Nanobody design against a eukaryotic peptidylprolyl isomerase

Target, peptidylprolyl isomerase: MAAKFTKTVLEAGSGPLPQAKQFVTVAADLYLAEGNVGIWSTHKPSGFLFPANKPNPFTYQAGVGSVVPGWEEGVASMQVGEKARLQIPWQYAYGASGNPGFKIPPKADLIFEITVLSVK

Starting nanobody (numbered sequentially, like the target, rather than by an antibody scheme): QVQLVESGGGLVQPGGSLRLSCAASGFTFSDYDMNWYRQVPGQGLEWVTSITYDGSTVYADSVKGRFTVSRDNPKSTVSLQMNSLKPEDTGVYYCMAFNPDDLFSFHWGQGTQVTVSS

A model of the two together, with the target as the first chain:
Amino acid sequence: MAAKFTKTVLEAGSGPLPQAKQFVTVAADLYLAEGNVGIWSTHKPSGFLFPANKPNPFTYQAGVGSVVPGWEEGVASMQVGEKARLQIPWQYAYGASGNPGFKIPPKADLIFEITVLSVK
Amino acid sequence: QVQLVESGGGLVQPGGSLRLSCAASGFTFSDYDMNWYRQVPGQGLEWVTSITYDGSTVYADSVKGRFTVSRDNPKSTVSLQMNSLKPEDTGVYYCMAFNPDDLFSFHWGQGTQVTVSS
Repeated sequence: MAAKFTKTVLEAGSGPLPQAKQFVTVAADLYLAEGNVGIWSTHKPSGFLFPANKPNPFTYQAGVGSVVPGWEEGVASMQVGEKARLQIPWQYAYGASGNPGFKIPPKADLIFEITVLSVK
Repeated sequence: QVQLVESGGGLVQPGGSLRLSCAASGFTFSDYDMNWYRQVPGQGLEWVTSITYDGSTVYADSVKGRFTVSRDNPKSTVSLQMNSLKPEDTGVYYCMAFNPDDLFSFHWGQGTQVTVSS
């Protein structure tokens, strides 16, 4: 069975793990794994690394399928305050079509750098 | 509003067949990729197959040649024909839809149980 994500902790957290149905707020950067091409960020302005970015805080409900499967499972393992890099295979990201609206090609593996800021 | 409802699960002997169906409502079905995932109790979610909005199919190695995914856009349904079933195919099968033009437009069904046992 293929791994849903590979996690590398960048900064340790100390708070609780997100639980199903809680609202999680994150700071996040999204890159294509091939070439580290920046796609989207919650906090970085539009520019060379993120040419079409419109920064916006991101809050979502955990465990209800509102994010790609690899993100859902990866963040479920992260304490509040933790920053991690998640490498997510395309089957657990945007799949065979990718996401043309954000220039994610077919079968693209992704890198998310995510900080869990809070849970409620 | 948005709803995905799986059906067609059940108990079947090894070597048997089942056909799962996923009925969609509340969104423009023809714009969405449709996916099947399965979950075995005590284990993670496993991707099974996808059918893109334009009809291309892709399968996990473990199901190639045995499973066939199809979609009927006028009826807003996706189907999974499962042949030559094995005990390791046992699990809860989930239908999932996402719009490939939105980063966060995902819809999941409630799942249907498939049990392959003698």

All structures and outcomes below are model predictions, and none has been checked by experiment.

Round 1 introduced D33Q and F106E into the starting nanobody, the first template, and computed binding went down. In the template, Asp33 of CDR1 hydrogen-bonded to target Ser97, while Phe106 of CDR3 lay against target Ser66, Val67, Val68 and Tyr94. The variant could not be placed reliably on the target, so its contacts were unknown. A charged glutamate seemed a poor substitute for a ring among valines and a tyrosine, but the longer, neutral Gln33 could also have contributed. The template was unchanged.

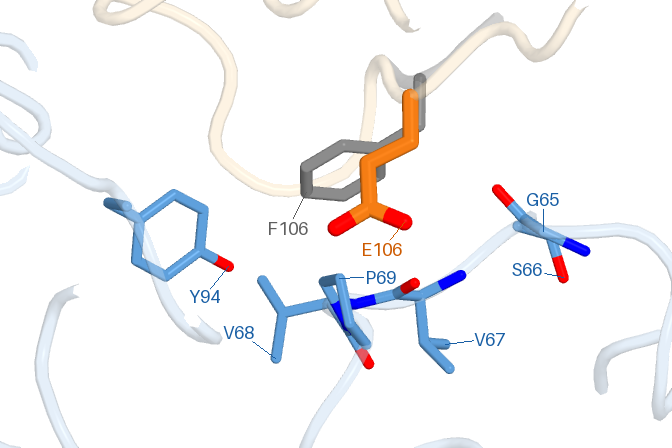
F106E, with the variant laid onto the earlier design's pose, near target Ser66, Val67, Val68 and Tyr94 (old side chain gray, new one orange, target residues blue). The close-ups each come from a single predicted structure, whose polar contacts are dashed; the description keeps to bonds found in a majority of the models.

Round 2 paired P100W with F104D, both in CDR3. Computed binding went down, and the pair was dropped. Binder Pro100 had made a backbone hydrogen bond to target Asn99, and binder Phe104 had nestled against target Trp40, Phe58, Val67 and Trp71. No trustworthy pose emerged for the variant. Aspartate would be costly to strip of water in such an aromatic pocket, and replacing proline with a bulky tryptophan could have reshaped the loop. Either would account for the decline.

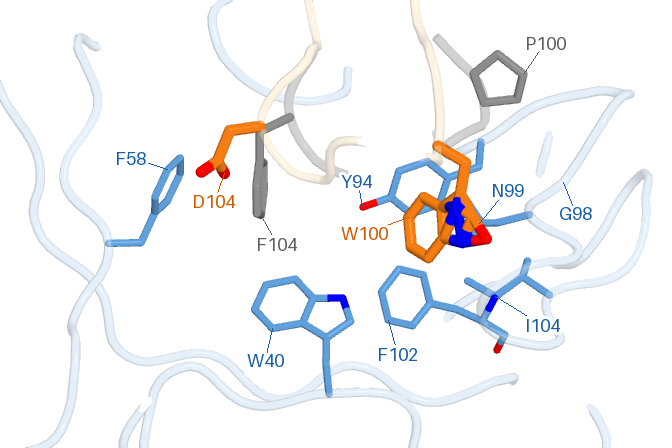
P100W and F104D, with target Trp40, Phe58, Tyr94, Asn99 and Phe102.

In round 3, the single CDR3 mutation L103I sent computed binding down and was rejected. The side chain of Leu103 had touched target Trp40, Tyr94 and Phe102, and its backbone had hydrogen-bonded to Tyr94. With isoleucine, the binding geometry became uncertain. The two residues are equal in size and similarly hydrophobic, so shape was the likely issue. Isoleucine branches at the beta carbon, right beside the backbone, where it may have crowded the hydrogen bond or altered the loop's course.

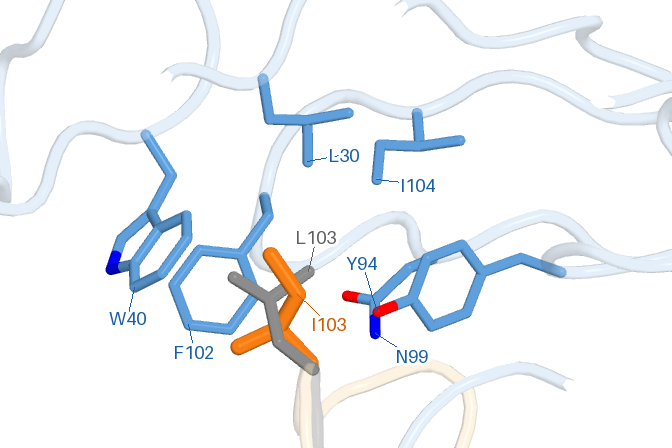
L103I, with target Leu30, Trp40, Tyr94 and Phe102.

Round 4 tested F98M in CDR3, and computed binding went up by a large margin. Phe98 had rested against target Tyr94, and Met98 did the same. The new feature lay a little further along the loop, where binder Pro100 gained a backbone-to-backbone hydrogen bond with target Gly101. Methionine is hydrophobic but slimmer and more flexible than phenylalanine, and it plausibly preserved the tyrosine contact while letting CDR3 settle more comfortably. The Met98 design became the template.

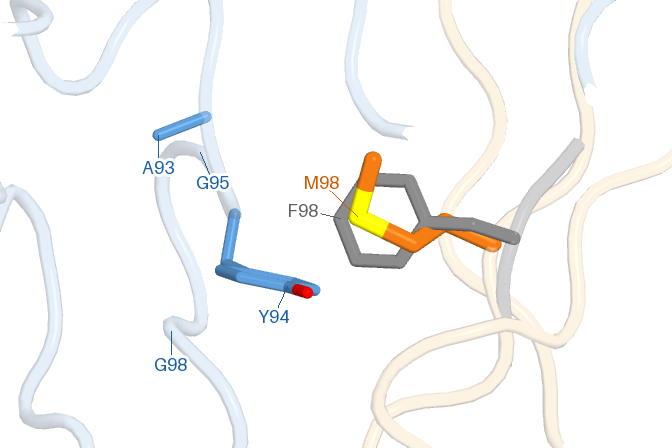
F98M, with target Ala93, Tyr94, Gly95 and Gly98.

Round 5 combined M98E and F106I. Computed binding went down steeply, and the template stayed. Binder Met98 and Phe106 had both touched target Tyr94, with Phe106 also covering Ser66 through Val68, but the variant had no dependable pose to compare. Glutamate brought a charge to a position where a nonpolar chain had served, and isoleucine lacked the reach and flat face of phenylalanine. The pair may have weakened the packing around target Tyr94 from two sides, though their separate shares were unknown.

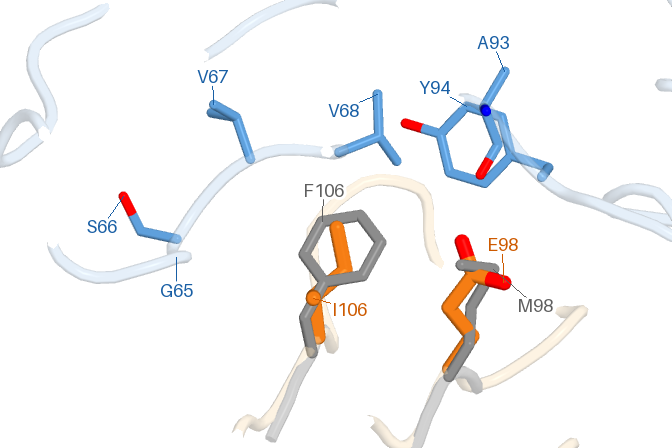
F106I and M98E, with target Ser66, Val67, Val68, Ala93 and Tyr94.

With D102E in round 6, computed binding stayed about level. Asp102 in CDR3 had hydrogen-bonded to target Asn99 through its backbone, and Glu102 retained that bond. The mutation kept the negative charge and only lengthened the side chain by one carbon, which a main-chain interaction would be expected to tolerate. The template kept Asp102.

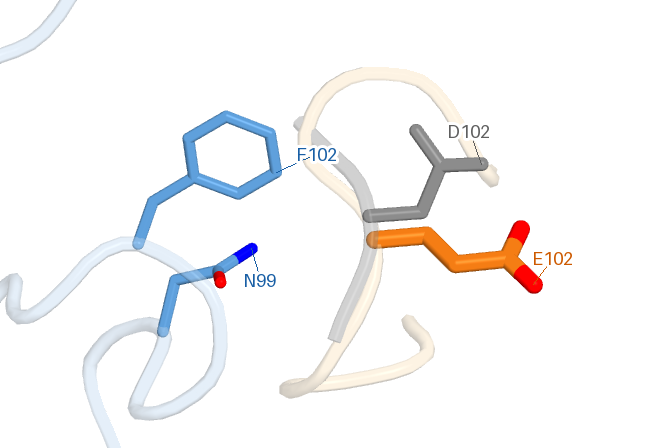
D102E, with target Asn99 and Phe102.

The mutations of round 7 were F104W and F106A, and computed binding went far down. Binder Phe104 had occupied the pocket formed by target Trp40, Phe58, Val67 and Trp71, and binder Phe106 had covered the neighboring Val67 and Val68 surface. The variant's placement was too uncertain to read contacts from. Tryptophan may have been too large for the pocket, while alanine left only a methyl group where a ring had been. Because they came together, the result did not show whether Trp104 alone would fit. Neither was kept.

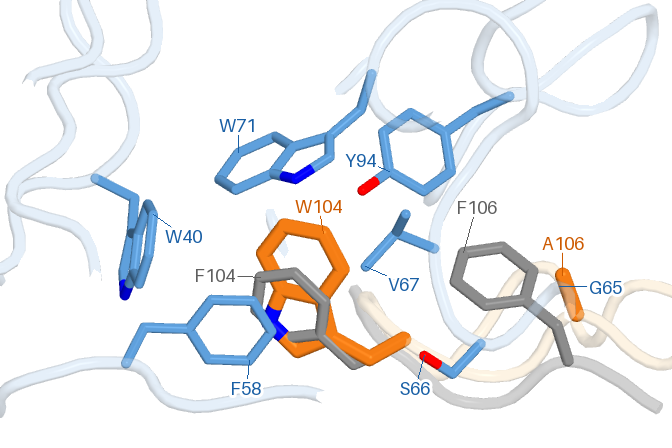
F104W and F106A, with target Trp40, Phe58, Val67, Trp71 and Tyr94.

Round 8 made D101Q and D102E in CDR3. Computed binding went up, and this design became the template, with Met98, Gln101 and Glu102. Binder Asp101 had only grazed target Asn99, Gly101 and Phe102. Gln101 remained just as peripheral, though it also brushed target Pro100, and Glu102 kept the backbone bond to target Asn99. Elsewhere, binder Val58 gained contact with target Ala96 and binder Met96 with target Pro69, while the contact between binder Pro100 and target Pro100 was lost.

Since D102E alone had made little difference, the gain pointed to D101Q, either by itself or together with Glu102. Removing a negative charge beside a largely nonpolar target loop might have helped, as might easing repulsion between adjacent acidic residues in CDR3. The light contacts of Gln101 did not settle the reason.

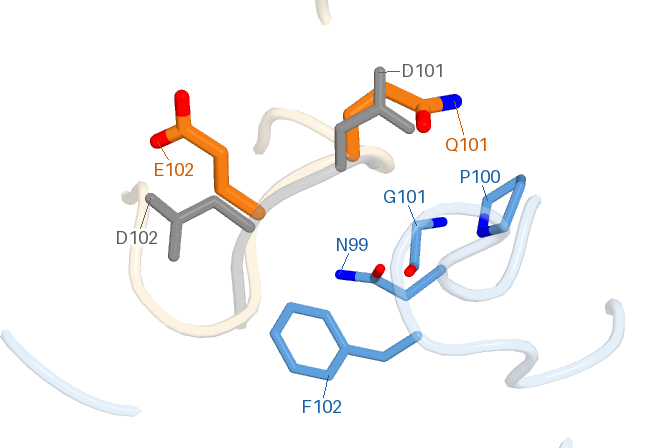
D101Q and D102E, with target Asn99, Pro100, Gly101 and Phe102.

Round 9 brought D31S in CDR1 and N99D in CDR3, which left computed binding essentially unchanged. Binder position 31 had no lasting contact with the target as either aspartate or serine. Binder Asn99 only skimmed the target's own Asn99, and Asp99 did likewise. A charge was thus removed at one site and added at another, both probably exposed enough for it to matter little. The template was retained.

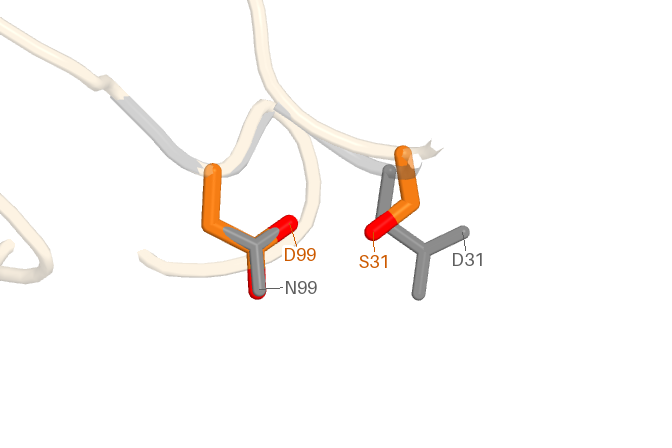
N99D and D31S, with no target residue close enough to be drawn.

In round 10, V58P and F106S took computed binding down, and both were discarded. In CDR2, Pro58 maintained the contacts that Val58 had made with target Trp90 and Ala96. Binder Ser106, however, made only glancing contact with target Gly65 through Val68 and no longer reached Tyr94, where Phe106 had fitted closely. The loss of that ring was the more visible explanation, although proline removes a backbone NH and could have carried a cost of its own.

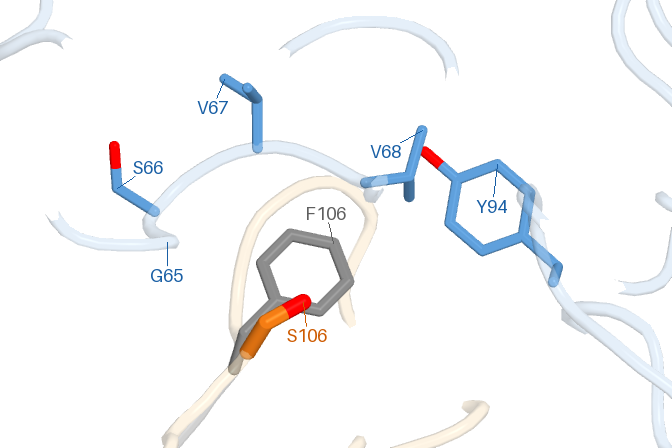
F106S, with target Gly65, Ser66, Val67, Val68 and Tyr94.

Round 11 tried L103F, and computed binding held steady. Like Leu103, binder Phe103 touched target Trp40, Tyr94 and Phe102 and kept the backbone hydrogen bond to Tyr94. It also reached target Leu30. Binder Pro100 picked up contact with target Ser97, while binder Val58 lost target Ala96. The site evidently had room for a ring, but filling it brought no net benefit. Leucine and phenylalanine both branch further from the backbone than isoleucine does, which supported the idea that beta-branching had been the trouble in round 3. Leu103 remained in the template.

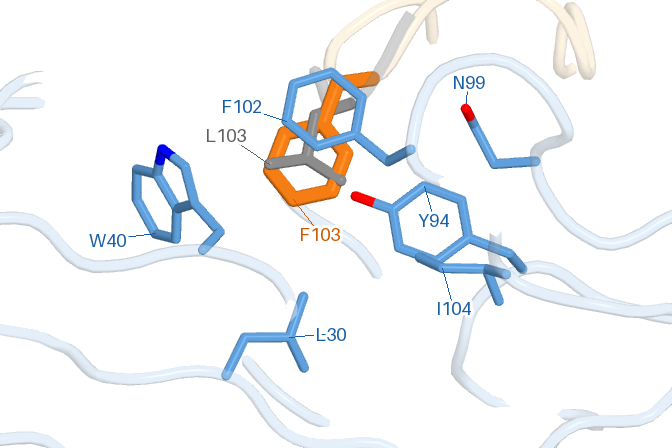
L103F, with target Leu30, Trp40, Tyr94 and Phe102.

For round 12 the mutations were S56D and N99D. Computed binding hardly moved, and they were not carried forward. Position 56 in CDR2 stayed clear of the target before and after, and binder Asp99, like the asparagine it replaced, was only at the fringe of target Asn99. Framework Glu46 came into contact with target Met1, without apparent benefit. The added negative charges were probably accommodated because both could remain in water.

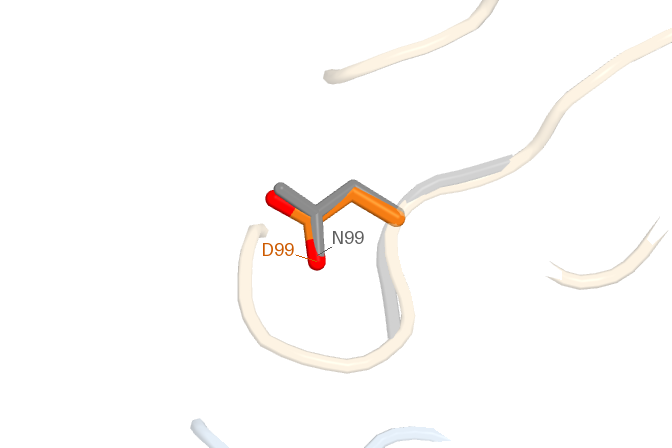
N99D, with no target residue near enough to be shown.

Round 13 joined D31S to the CDR3 mutation S105G, with no real change in computed binding. Neither position engaged the target consistently in either form, even though residue 105 sat between binder Phe104 and Phe106. Binder Gln43 gained a backbone hydrogen bond to target Lys4, and binder Pro100 regained contact with target Pro100. Meanwhile, binder Val58 and Met96 lost their contacts with target Ala96 and Pro69, respectively. These shifts either offset one another or mattered little, and the template stood.

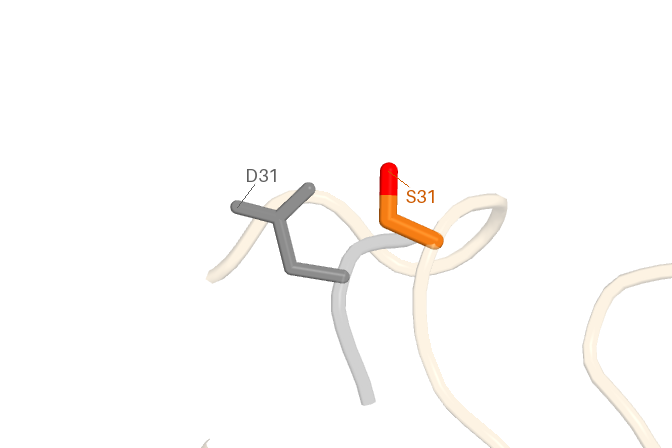
D31S, with no target residue within drawing distance.

Round 14 examined N99D alone, and computed binding was about the same. The slight touch between binder residue 99 and target Asn99 persisted, and the contact of binder Glu46 with target Met1 reappeared. Aspartate is nearly identical to asparagine in shape, so this suggested that a negative charge was neither rewarded nor penalized here. The template kept its asparagine.

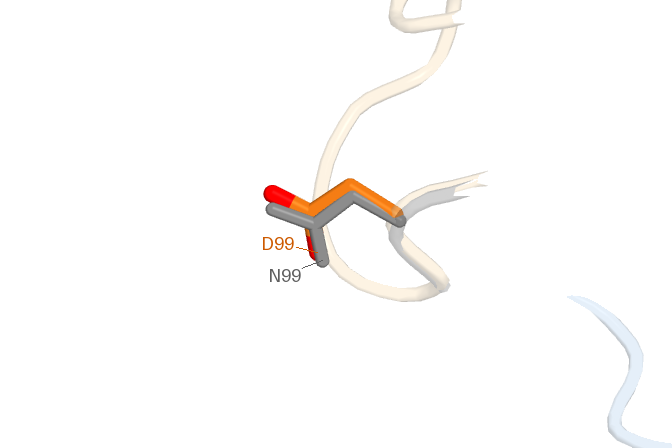
N99D on its own, with no target residue close enough to appear.

When N99D and S105G were combined in round 15, computed binding stayed flat, so neither was adopted. Binder Asp99 remained marginal to target Asn99, and Gly105, like Ser105, had no persistent partner. Binder Glu46 again met target Met1, while binder Val58 and Met96 again let go of target Ala96 and Pro69. That these last contacts could vanish without a penalty made them a doubtful explanation for the gain in round 8.

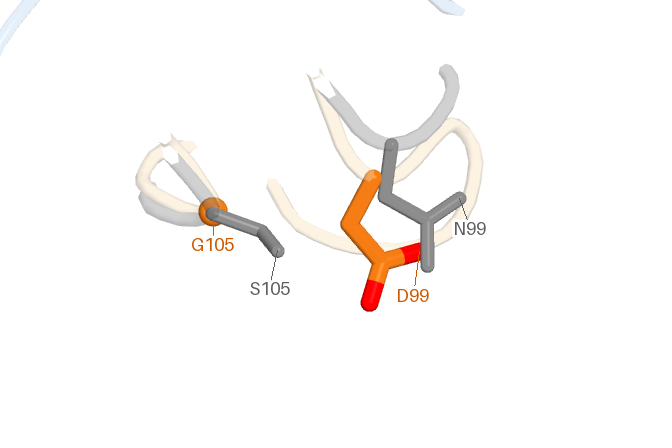
N99D and S105G, with no target residue in range to be drawn.

Round 16 applied Q101D and F104H. Computed binding went down sharply, and the template was kept. Binder Phe104 had touched target Trp40, Phe58, Val67 and Trp71, whereas His104 held on to Phe58 alone. The smaller, more polar imidazole apparently could not satisfy this hydrophobic pocket. Binder Asp101 brushed target Asn99 and Pro100 but no longer Gly101 or Phe102, as Gln101 had. Binder Pro100 gained target Ser97, and binder Val58 lost target Ala96. The thinner pocket contacts were the clearest structural change, but the variant also reversed part of round 8, so the drop could not be assigned to histidine alone.

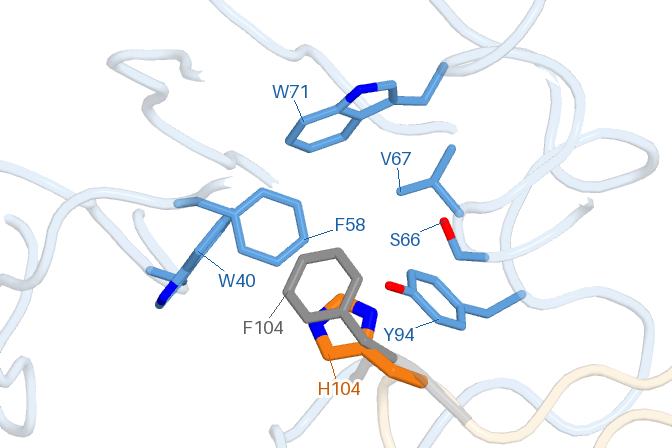
F104H, with target Trp40, Phe58, Val67 and Trp71.

Round 17 tested D31S by itself, and computed binding showed no appreciable change. Neither Asp31 nor Ser31 of the binder had a stable contact with the target. Binder Met96 lost its contact with target Pro69, once more without evident cost. The mutation was not retained.

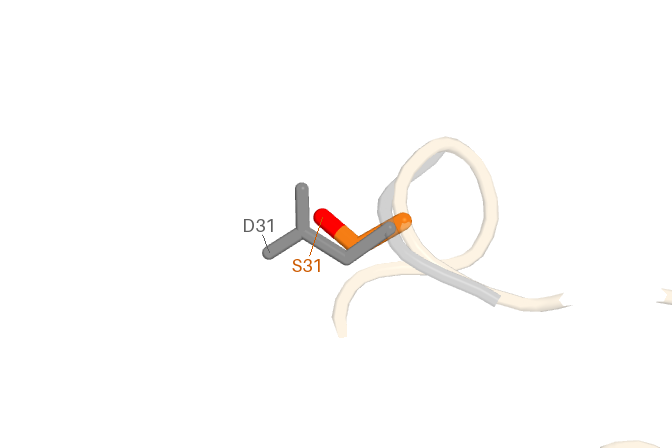
D31S on its own, with no target residue close enough to be drawn.

The best design overall was the template from round 8, carrying F98M, D101Q and D102E. Its computed binding was far above that of the starting nanobody, and its interface was predicted with moderate confidence.

Final nanobody: QVQLVESGGGLVQPGGSLRLSCAASGFTFSDYDMNWYRQVPGQGLEWVTSITYDGSTVYADSVKGRFTVSRDNPKSTVSLQMNSLKPEDTGVYYCMAMNPQELFSFHWGQGTQVTVSS

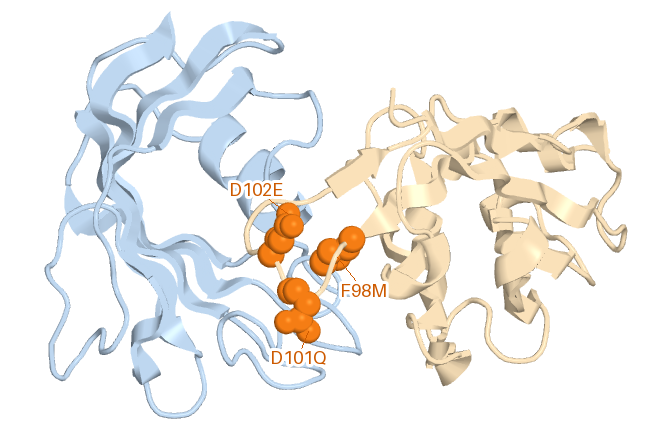
The whole final complex, with the target pale blue, the binder pale orange and the side chains that differ from the start as orange spheres.

Taken together, the predictions favored a hydrophobic CDR3 fitted closely to the target's aromatic surface. Binder Phe104 filled the pocket of target Trp40, Phe58, Val67 and Trp71, and binder Phe106 covered target Ser66 through Val68 and Tyr94. Every variant that replaced either ring lost computed binding, although each also carried a second mutation. Binder position 103 suited leucine or phenylalanine, with its backbone bonded to target Tyr94, and position 98 did much better against that tyrosine with flexible methionine than with phenylalanine. Along the target's Asn99 loop, the predictions favored backbone hydrogen bonds from binder Pro100 and residue 102, and neutral Gln101 in combination with Glu102.

Outside CDR3, framework Tyr37, Trp47 and Trp108 lay against the target surface spanning Gly65, Pro69 and Trp90 through Tyr92, though they were never varied. Binder Thr52 and Val58 met target Ala96, and binder Asp33 bonded to target Ser97. The substitutions tried at binder positions 31, 56, 99 and 105 offered little either way. The predictions argued against beta-branching at 103 and, less directly, against a charge at 98 or small, polar or charged replacements for the phenylalanines at 104 and 106.